Q: What surface does this binder cover? It is a nanobody against an ArsR family transcriptional regulator from a Phycisphaerae bacterium.

The target sequence is: MTTKARAKPSLPDEVFSKIAPVLRVLGHPDRLRIVDLLLREDVTVADVAERLDLAPNAVSQHLSGMAAHSIVRRHRDGRRVYYRVVHPVAKSLLQCMYRNAPRGRRR

The starting nanobody is: EVKLVESGGGLVQPGGSLRLSCAASGSNFSRYTMGWYRQTPGKQRDLVADIDDFGVIKYGDSVKGRFTISRDNTKNTVYLQMNSLKPEDTAVYYCYGQRFRGAAYWGQGTQVTVSS

Predicted structure:
């Protein structure tokens, strides 16, 4: 008795249409750095700017652009305002980047 | 830090069902990947199921279709519904929790025994 591998079906066309804009928005090094930090910690715009050595207005613009595509969402905890990642593709992309990072480079 | 307490283990006949619970104490439960590993004597821990902070679920191949993981962030609890249990499901089941790229936390384990 022989066992044959089955071809797996491709994704529905609508998945490509829905996800492509998300990937396009994330296709910026500073946005990827912001997402990496937000996946780890609840931080303010000022914290992100300091940690990543970015201008606060640039961080705000990046967050605004990502929020427009439902990648991040603003939260309030008392007086602190912070952002959280809310799109699973963003987390998966970062995990993929960690898995595929070249050996011997600074982490 | 996070403390994890499992409950719901026990002895059950083949074909039976059990529901495991894992209550987490500490902050930020909603940011954790929560899940279950199991271990038989002399072997490494194997993934049973986990569910991340976005609700994305993974199952081990041997339990897919029989076990269901879920979480309730209002009660800081993760559940494992185990149906159609087999003798080979006998193990110590460990709850775990982990934040993105952070340290993993483990419960003390609960025994599940599937036997006549």
């Amino acid at each position: 008795m022989t066992t044959k591998a089955r071809a797996k079906p491709s994704l529905p066309d609508e998945v490509f249409s829905k996800i492509a804009p998300v990937l396009r928005v994330l296709g910026h090094p500073d946005r990827l750095r912001i997402v990496d930090l937000l996946l780890r910690e609840d931080v303010t715009v000022a914290d992100v700017a300091e940690r990543l050595d970015l201008a606060p207005n640039a961080v705000s613009q990046h967050l605004s652009g990502m929020a427009a595509h439902s990648i991040v969402r603003r939260h309030r905890d008392g007086r602190r305002v912070y952002y959280r990642v809310v799109h699973p593709v963003a987390k998966s992309l970062l995990q993929c980047m960690y898995r595929n990072a070249p050996r011997g480079r600074r982490r | 830090e996070v403390k994890l307490v499992e409950s719901g283990g026990g002895l059950v006949q083949p074909g039976g069902s059990l529901r495991l619970s894992c209550a987490a104490s500490g902050s930020n439960f909603s940011r954790y990947t929560m899940g279950w590993y199991r271990q038989t004597p002399g072997k490494q821990r194997d993934l049973v199921a986990d569910i991340d902070d976005f609700g994305v679920i993974k199952y081990g191949d041997s339990v897919k279709g029989r076990f269901t993981i879920s979480r309730d962030n209002t009660k800081n609890t993760v559940y494992l519904q185990m149906n159609s249990l087999k003798p080979e499901d006998t193990a110590v089941y460990y709850c775990y929790g982990q934040r993105f790229r952070g340290a993993a936390y483990w419960g003390q384990g609960t025994q599940v025994t599937v036997s006549s």

A: It covers two stretches of the target. One runs from a helix into a loop, with Leu38 and Leu39 followed by the charged Arg40, Glu41 and Asp42. The other runs from a strand bearing Arg84 and Val85, through Val86 and His87, into a helix presenting Pro88, Lys91, Leu94, Gln95 and Tyr98. None of these binders has been made or tested; all structures and outcomes are computed.

Q: The first variant changes the binder's Arg101 to Gln and Gly102 to Gln, both in CDR3. Arg101 lies against target Arg40 and Tyr98, while Gly102 has no lasting contact. Which binds more tightly, variant or parent?

A: The variant, by prediction, so it becomes the parent. Gln101 still meets Tyr98, and Gln102 grazes Arg40. Binder Arg99 gains contact with Arg40 and hydrogen bonds to the target backbone at Leu38 and Leu39, though binder Ser30 and Arg31 lose hydrogen bonds. Removing a positive charge beside Arg40 plausibly helps, but either mutation could contribute.

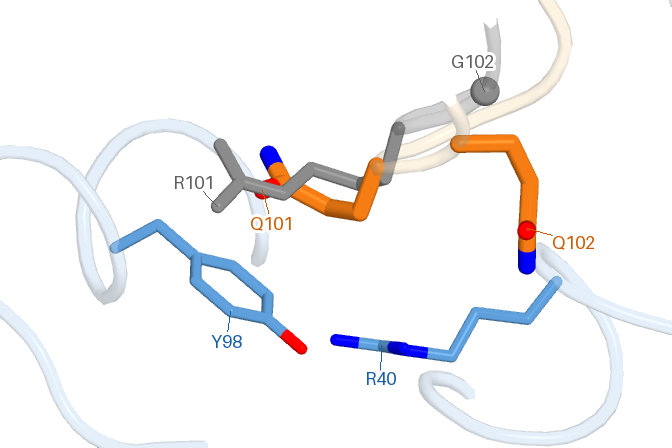
Arg101 to Gln and Gly102 to Gln near Arg40 and Tyr98, with old side chains gray, new ones orange and target residues blue. Throughout, dashed lines are the polar contacts of just the one model drawn; only those that persist from model to model count as bonds in the text.

Q: Are Phe54 to Tyr and Arg99 to Tyr likely to strengthen binding? Phe54, in CDR2, covers target Val85 through Pro88 and Lys91. Arg99, in CDR3, hydrogen-bonds to the target backbone from Leu38 through Glu41 and forms a salt bridge with Asp42.

A: No, they are predicted to weaken it greatly, and no reliable pose emerges. Tyrosine probably cannot replace arginine's charge and spread of hydrogen-bond donors, though the added hydroxyl at 54 may also hurt.

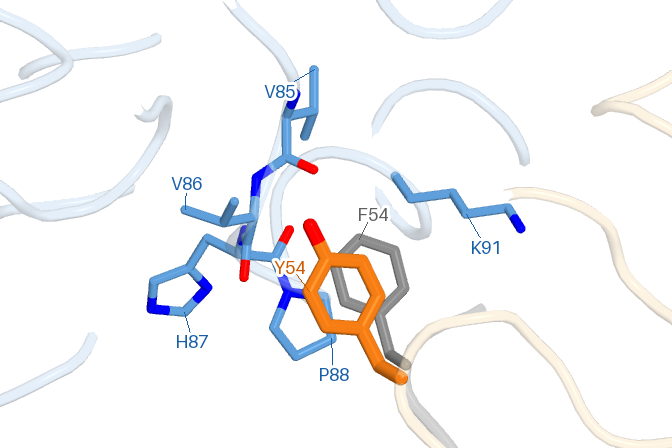
Phe54 to Tyr, laid onto the parent's pose, beside target Val85 through Pro88 and Lys91.

Q: How would you classify Gln101 to Pro with Gln102 to Gly: enhancing, reducing or neutral? Gln101 rests on target Tyr98, and Gln102 brushes Arg40.

A: Strongly affinity-reducing, in the prediction. Pro101 touches target Leu39, Arg40 and Tyr98, but binder Arg99 loses its bonds to target Leu38 and Glu41, and binder Phe54 leaves target His87. A rigid proline beside a flexible glycine may reshape the loop.

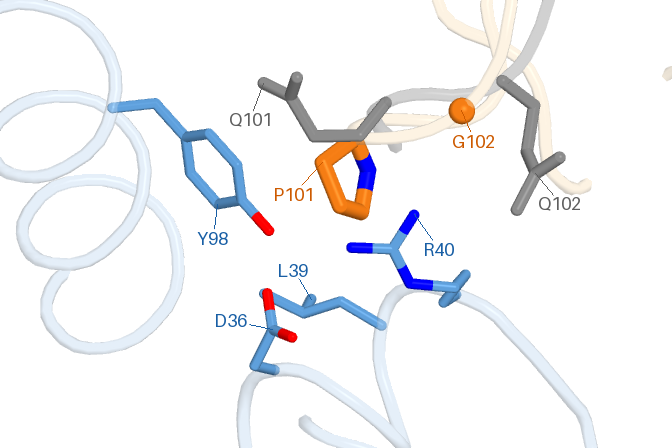
Gln101 to Pro and Gln102 to Gly near target Leu39, Arg40 and Tyr98.

Q: Can I order Arg31 to Asp with Asp53 to Leu without losing binding? Arg31, in CDR1, pairs with target Asp42 and lies against Arg84. Asp53, in CDR2, pairs with target Lys91.

A: No, predicted binding drops sharply, and the binder's placement is uncertain. Neither salt bridge can survive, and an aspartate at 31 might repel Asp42.

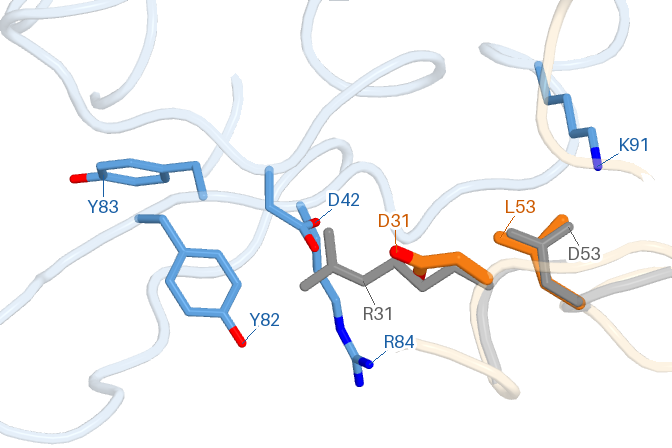
Arg31 to Asp and Asp53 to Leu, laid onto the parent's pose, near target Asp42, Arg84 and Lys91.

Q: Take Asp53 to Gly with Arg99 to Leu. Asp53 bridges to target Lys91, and Arg99 holds the target from Leu38 to Asp42. Does variant or parent bind more tightly?

A: The parent, by a wide computed margin. The variant has no convincing pose. Leucine's side chain cannot hydrogen-bond and glycine offers no charge, so lost polar contacts are the likely cause.

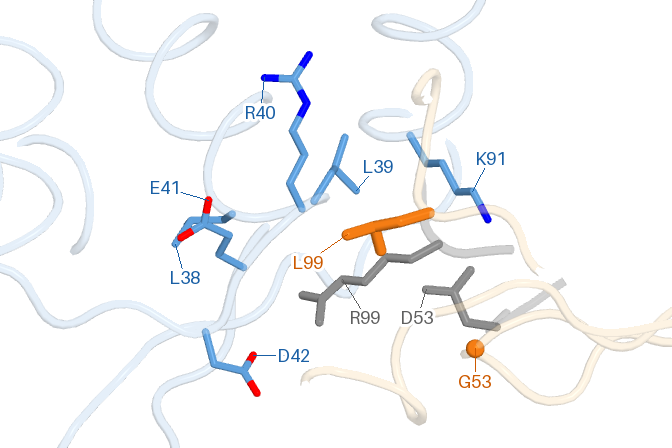
Arg99 to Leu and Asp53 to Gly with target Leu38 through Asp42 and Lys91.

Q: Would Asp53 to Leu with Phe54 to Leu strengthen binding? Both old residues meet target Lys91, and Phe54 also spans Val85 through Pro88.

A: No, much weaker binding is expected. Leu53 touches Lys91 without a salt bridge, and Leu54 misses target His87. Binder Arg99 also loses part of its hold, although binder Arg31 gains packing against target Asp42. Nonpolar contact alone apparently cannot replace the charge and the ring together.

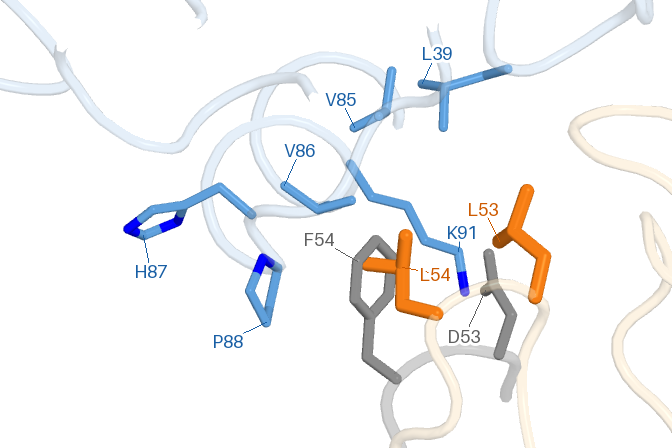
Phe54 to Leu and Asp53 to Leu beside target Val85 through Pro88 and Lys91.

Q: How do you classify Ile57 to Thr with Gln101 to Ile? Ile57, in CDR2, has no regular target partner, while Gln101 meets target Tyr98.

A: Neutral, as modelled, so the parent stays. Thr57 remains out of contact and Ile101 keeps Tyr98, while binder Phe54 slips off target Val85. Contact with Tyr98 seems not to require glutamine.

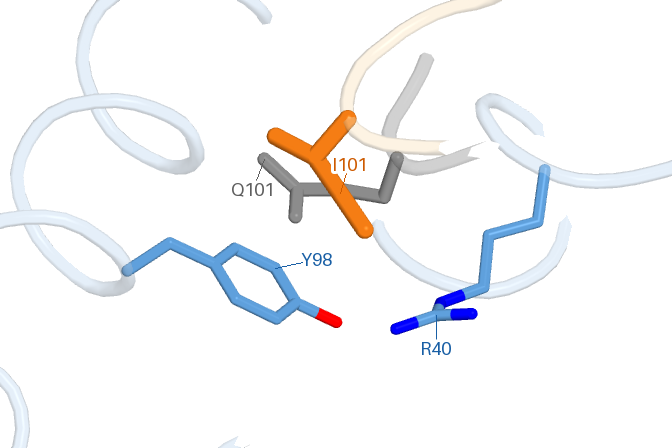
Gln101 to Ile beside target Arg40 and Tyr98.

Q: Could I order Arg31 to Tyr with Phe100 to Asn and keep binding? Arg31 meets target Asp42 and Arg84. Phe100, in CDR3, nestles among target Leu39, Lys91, Leu94, Gln95 and Tyr98.

A: No, a large loss is predicted, with no dependable pose. Small, polar asparagine probably fills the ring's site poorly, and tyrosine cannot keep the salt bridge to Asp42.

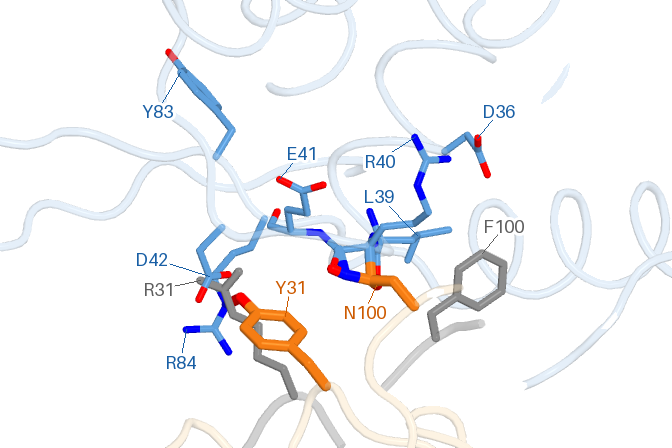
Phe100 to Asn and Arg31 to Tyr near target Leu39, Asp42 and Arg84.

Q: Consider Asp52 to Leu with Phe100 to Leu. Asp52, in CDR2, just reaches target Lys91, while Phe100 sits between target Leu39 and the Lys91 helix. Which is tighter, variant or parent?

A: The parent is predicted to be far tighter, and the variant cannot be placed with confidence. Hydrophobicity alone may be insufficient at 100, but removing an acid near Lys91 could also matter.

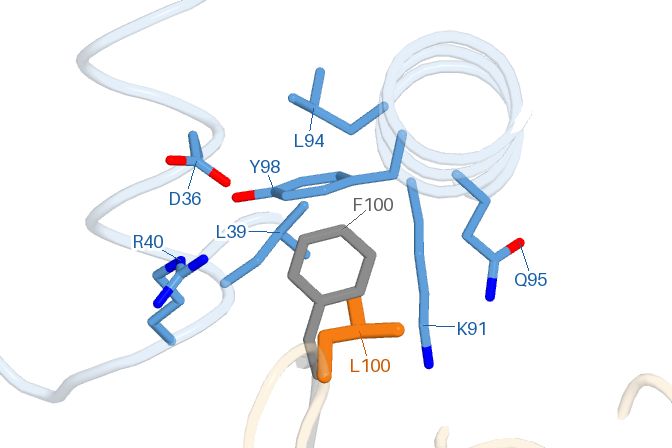
Phe100 to Leu, laid onto the parent's pose, among target Leu39, Lys91, Leu94, Gln95 and Tyr98.

Q: Is Gln101 to Ile with Gln102 to Gly likely to help? Gln101 contacts target Tyr98, and Gln102 skims Arg40.

A: No, modelled binding is much weaker, with no clear pose. Ile101 is tolerated in the earlier variant that keeps Gln102, which suggests trouble from the glycine in this particular loop sequence. The slight Arg40 contact hardly explains it.

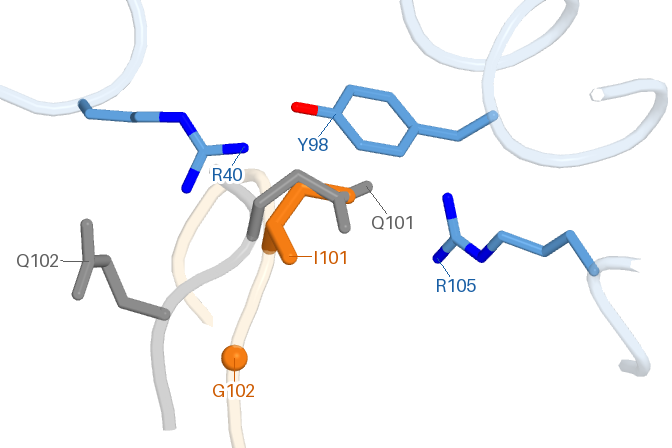
Gln101 to Ile and Gln102 to Gly near target Arg40, Tyr98 and Arg105.

Q: Where would you class Lys58 to Asn, in CDR2, with Ala103 to Pro, in CDR3? Neither old residue touches the target consistently.

A: As affinity-enhancing, by prediction, and both mutations pass into the parent. The new residues have no stable contacts either, so the interface offers no explanation. Proline might steady CDR3, but that is conjecture.

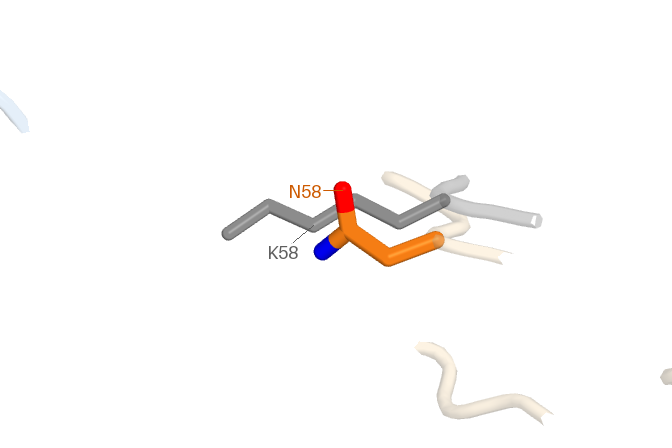
Lys58 to Asn, with no target residue close enough to draw.

Q: Can I order Arg31 to Pro with Phe100 to Asp without worry? In this parent, Arg31 still meets target Asp42 and Arg84, and Phe100 spans target Leu39 and the Lys91 helix.

A: No, binding is expected to fall steeply, and no pose is trustworthy. Burying aspartate in a largely nonpolar site is probably costly, while proline removes a salt bridge and may distort CDR1.

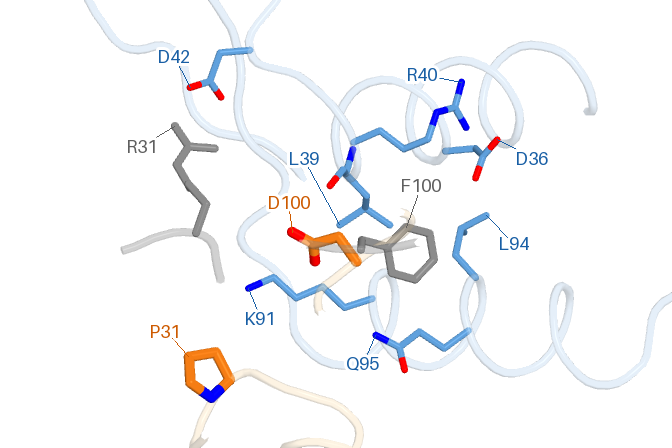
Phe100 to Asp and Arg31 to Pro near target Leu39, Asp42, Lys91 and Leu94.

Q: With those same contacts at stake, how does Arg31 to Asn plus Phe100 to Asn compare with the parent?

A: The parent has much higher predicted affinity, and this variant's placement is also unresolved. Even without a new negative charge, giving up both the salt bridge and the ring appears too costly.

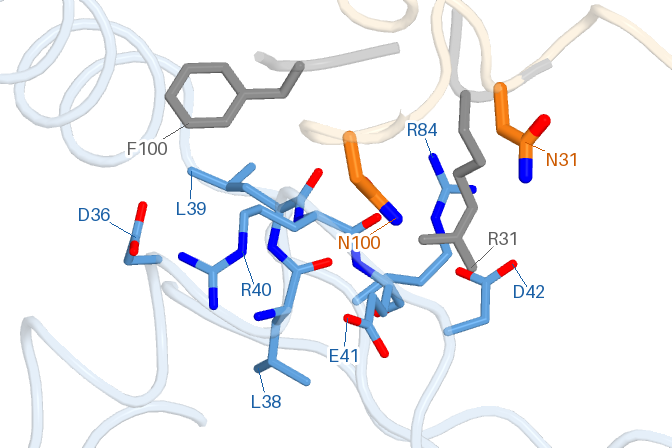
Phe100 to Asn and Arg31 to Asn near target Leu39, Asp42 and Arg84.

Q: Are Phe54 to Met and Phe100 to Thr likely to tighten binding? Phe54 covers the patch around target Pro88, and Phe100 touches target Leu39, Lys91, Leu94, Gln95 and Tyr98.

A: No, the prediction is far weaker binding. Met54 keeps the old ring's partners, and binder Val56 gains Pro88, but Thr100 retains only Leu39. That points to lost helix packing at 100, though neither mutation is seen alone.

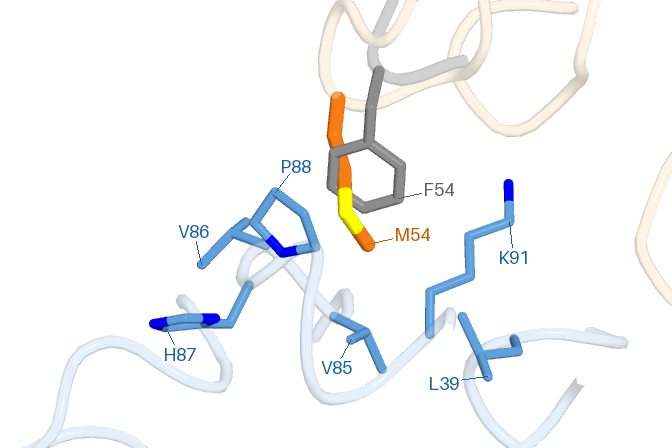
Phe54 to Met beside target Val85 through Pro88 and Lys91.

Q: How would you classify Asp53 to Glu with Gln102 to Gly? Asp53 pairs with target Lys91, and Gln102 lightly touches target Arg40 and Glu41.

A: Predicted neutral, so neither is carried forward. Glu53 keeps the salt bridge and also lies against Lys91, while Gly102 loses contact. Binder Thr33 gains a hydrogen bond to Lys91, and binder Gln101 reaches Arg40. Both mutations may be harmless here, or their effects may cancel.

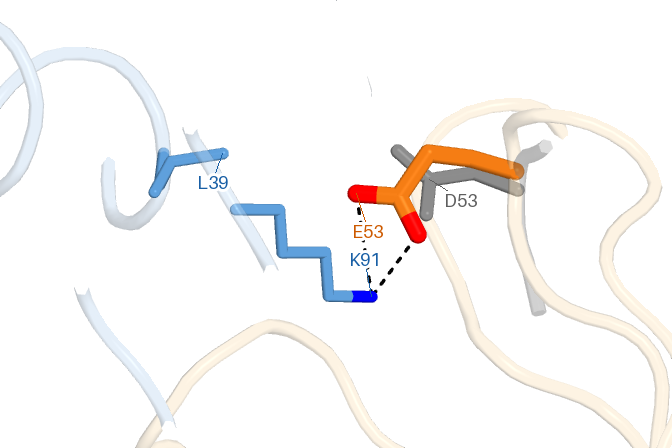
Asp53 to Glu near target Leu39 and Lys91.

Q: Is Phe54 to Tyr with Phe100 to Asp a safe order? Phe54 lies over the target's Pro88 patch, and Phe100 between target Leu39 and the Lys91 helix.

A: No, computed binding drops heavily, without a credible pose. A charge in place of the ring at 100 is a likely cause, and tyrosine's own effect remains unknown.

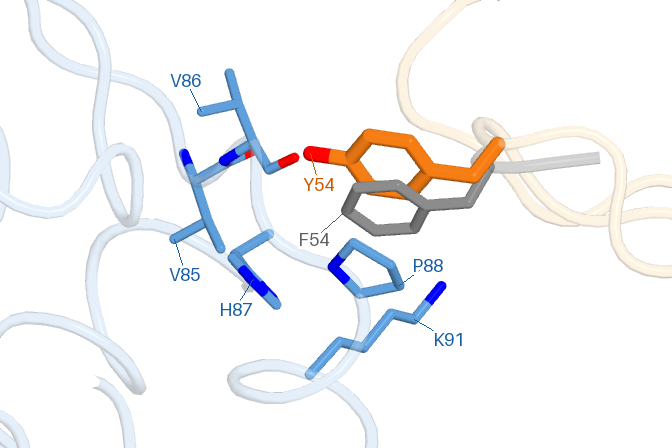
Phe54 to Tyr, overlaid on the parent's pose, with target Val85 through Pro88 and Lys91.

Q: Compare Phe54 to Val plus Arg99 to Asn with the parent. Phe54 touches target Val85 through Pro88 and Lys91, and Arg99 engages target Leu38 through Asp42. Which binds more tightly?

A: The parent, by a clear predicted margin. Val54 reaches only Val86 and Pro88, and Asn99 keeps only the bond to Arg40's backbone. Both seem too short. New hydrogen bonds from binder Ser30 to target Arg84, and from binder Arg31 to the target backbone at Leu38 and Leu39, may cushion the loss.

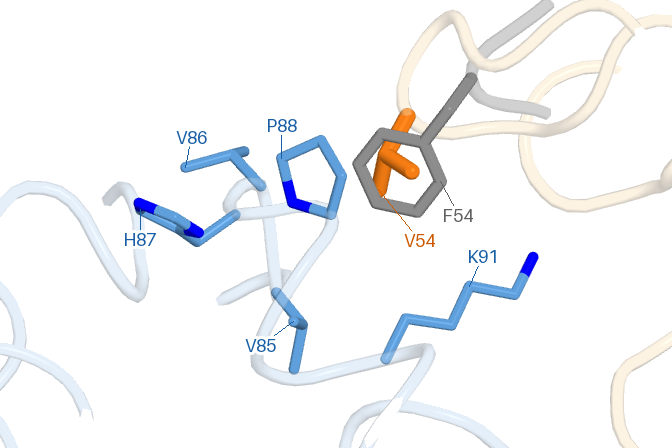
Phe54 to Val beside target Val85 through Pro88 and Lys91.

Q: Is Asp53 to Glu with Val56 to Lys likely to strengthen binding? Asp53 bridges to target Lys91, and Val56, also in CDR2, has no persistent contact.

A: Yes, that is the prediction, and this variant becomes the parent. Glu53 again adds packing to its salt bridge, and binder Gln101 gains target Arg40. Lys56 finds no steady partner. The longer acid may suit Lys91 better, but its share cannot be separated from that of Lys56.

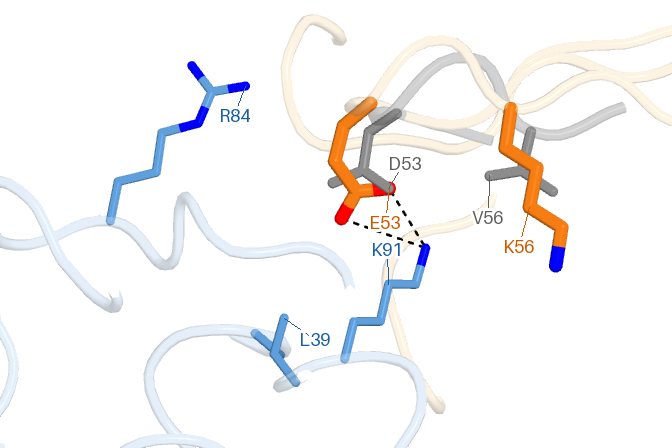
Asp53 to Glu and Val56 to Lys near target Leu39, Arg84 and Lys91.

Q: How do you classify Phe54 to Leu with Phe100 to Asp? Phe54 still covers the target's Pro88 patch, and Phe100 target Leu39 and the Lys91 helix.

A: Strongly affinity-reducing, as computed, with no settled pose. Removing both rings probably strips away much of the nonpolar packing.

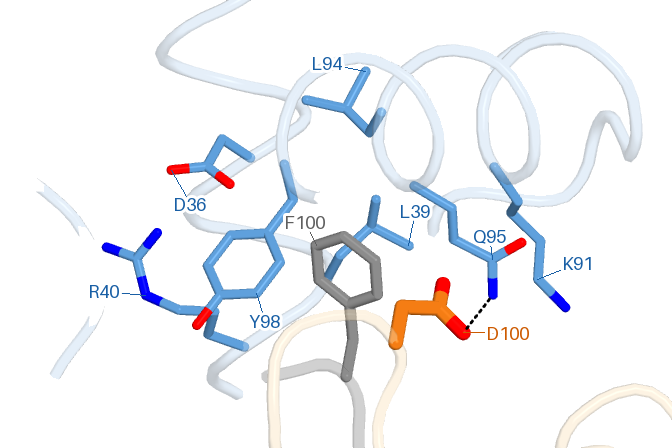
Phe100 to Asp among target Leu39, Lys91, Leu94, Gln95 and Tyr98.

Q: Which design comes out best overall?

A: The one combining Asp53 to Glu, Val56 to Lys, Lys58 to Asn, Arg101 to Gln, Gly102 to Gln and Ala103 to Pro. It is predicted to bind far better than the start, with a confidently modelled interface.

Its sequence is: EVKLVESGGGLVQPGGSLRLSCAASGSNFSRYTMGWYRQTPGKQRDLVADIDEFGKINYGDSVKGRFTISRDNTKNTVYLQMNSLKPEDTAVYYCYGQRFQQPAYWGQGTQVTVSS

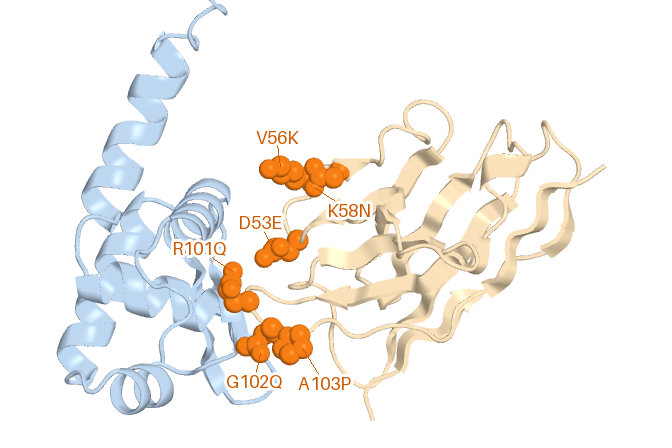
The whole final complex, with the target pale blue, the binder pale orange and side chains that differ from the start as orange spheres.

Q: So what does this target want from a binder?

A: The predictions favor two phenylalanines, with Phe54 over target Val85 through Pro88, and Phe100 between target Leu39 and the Lys91 helix. Around them they favor complementary charges. Binder Arg99 bonds to the target backbone from Leu38 through Glu41 and, like binder Arg31, pairs with target Asp42. An acid at 53, glutamate in the best design, pairs with target Lys91. At 101, an uncharged residue such as glutamine appears to suit target Tyr98 and Arg40.

They disfavor variants that replace either ring or either arginine, or remove the acid at 53, as well as Gly102 combined with Pro101 or Ile101. The predicted gains keep that core chemistry and adjust its surroundings. Since every variant carries two mutations, each single-position preference remains an inference.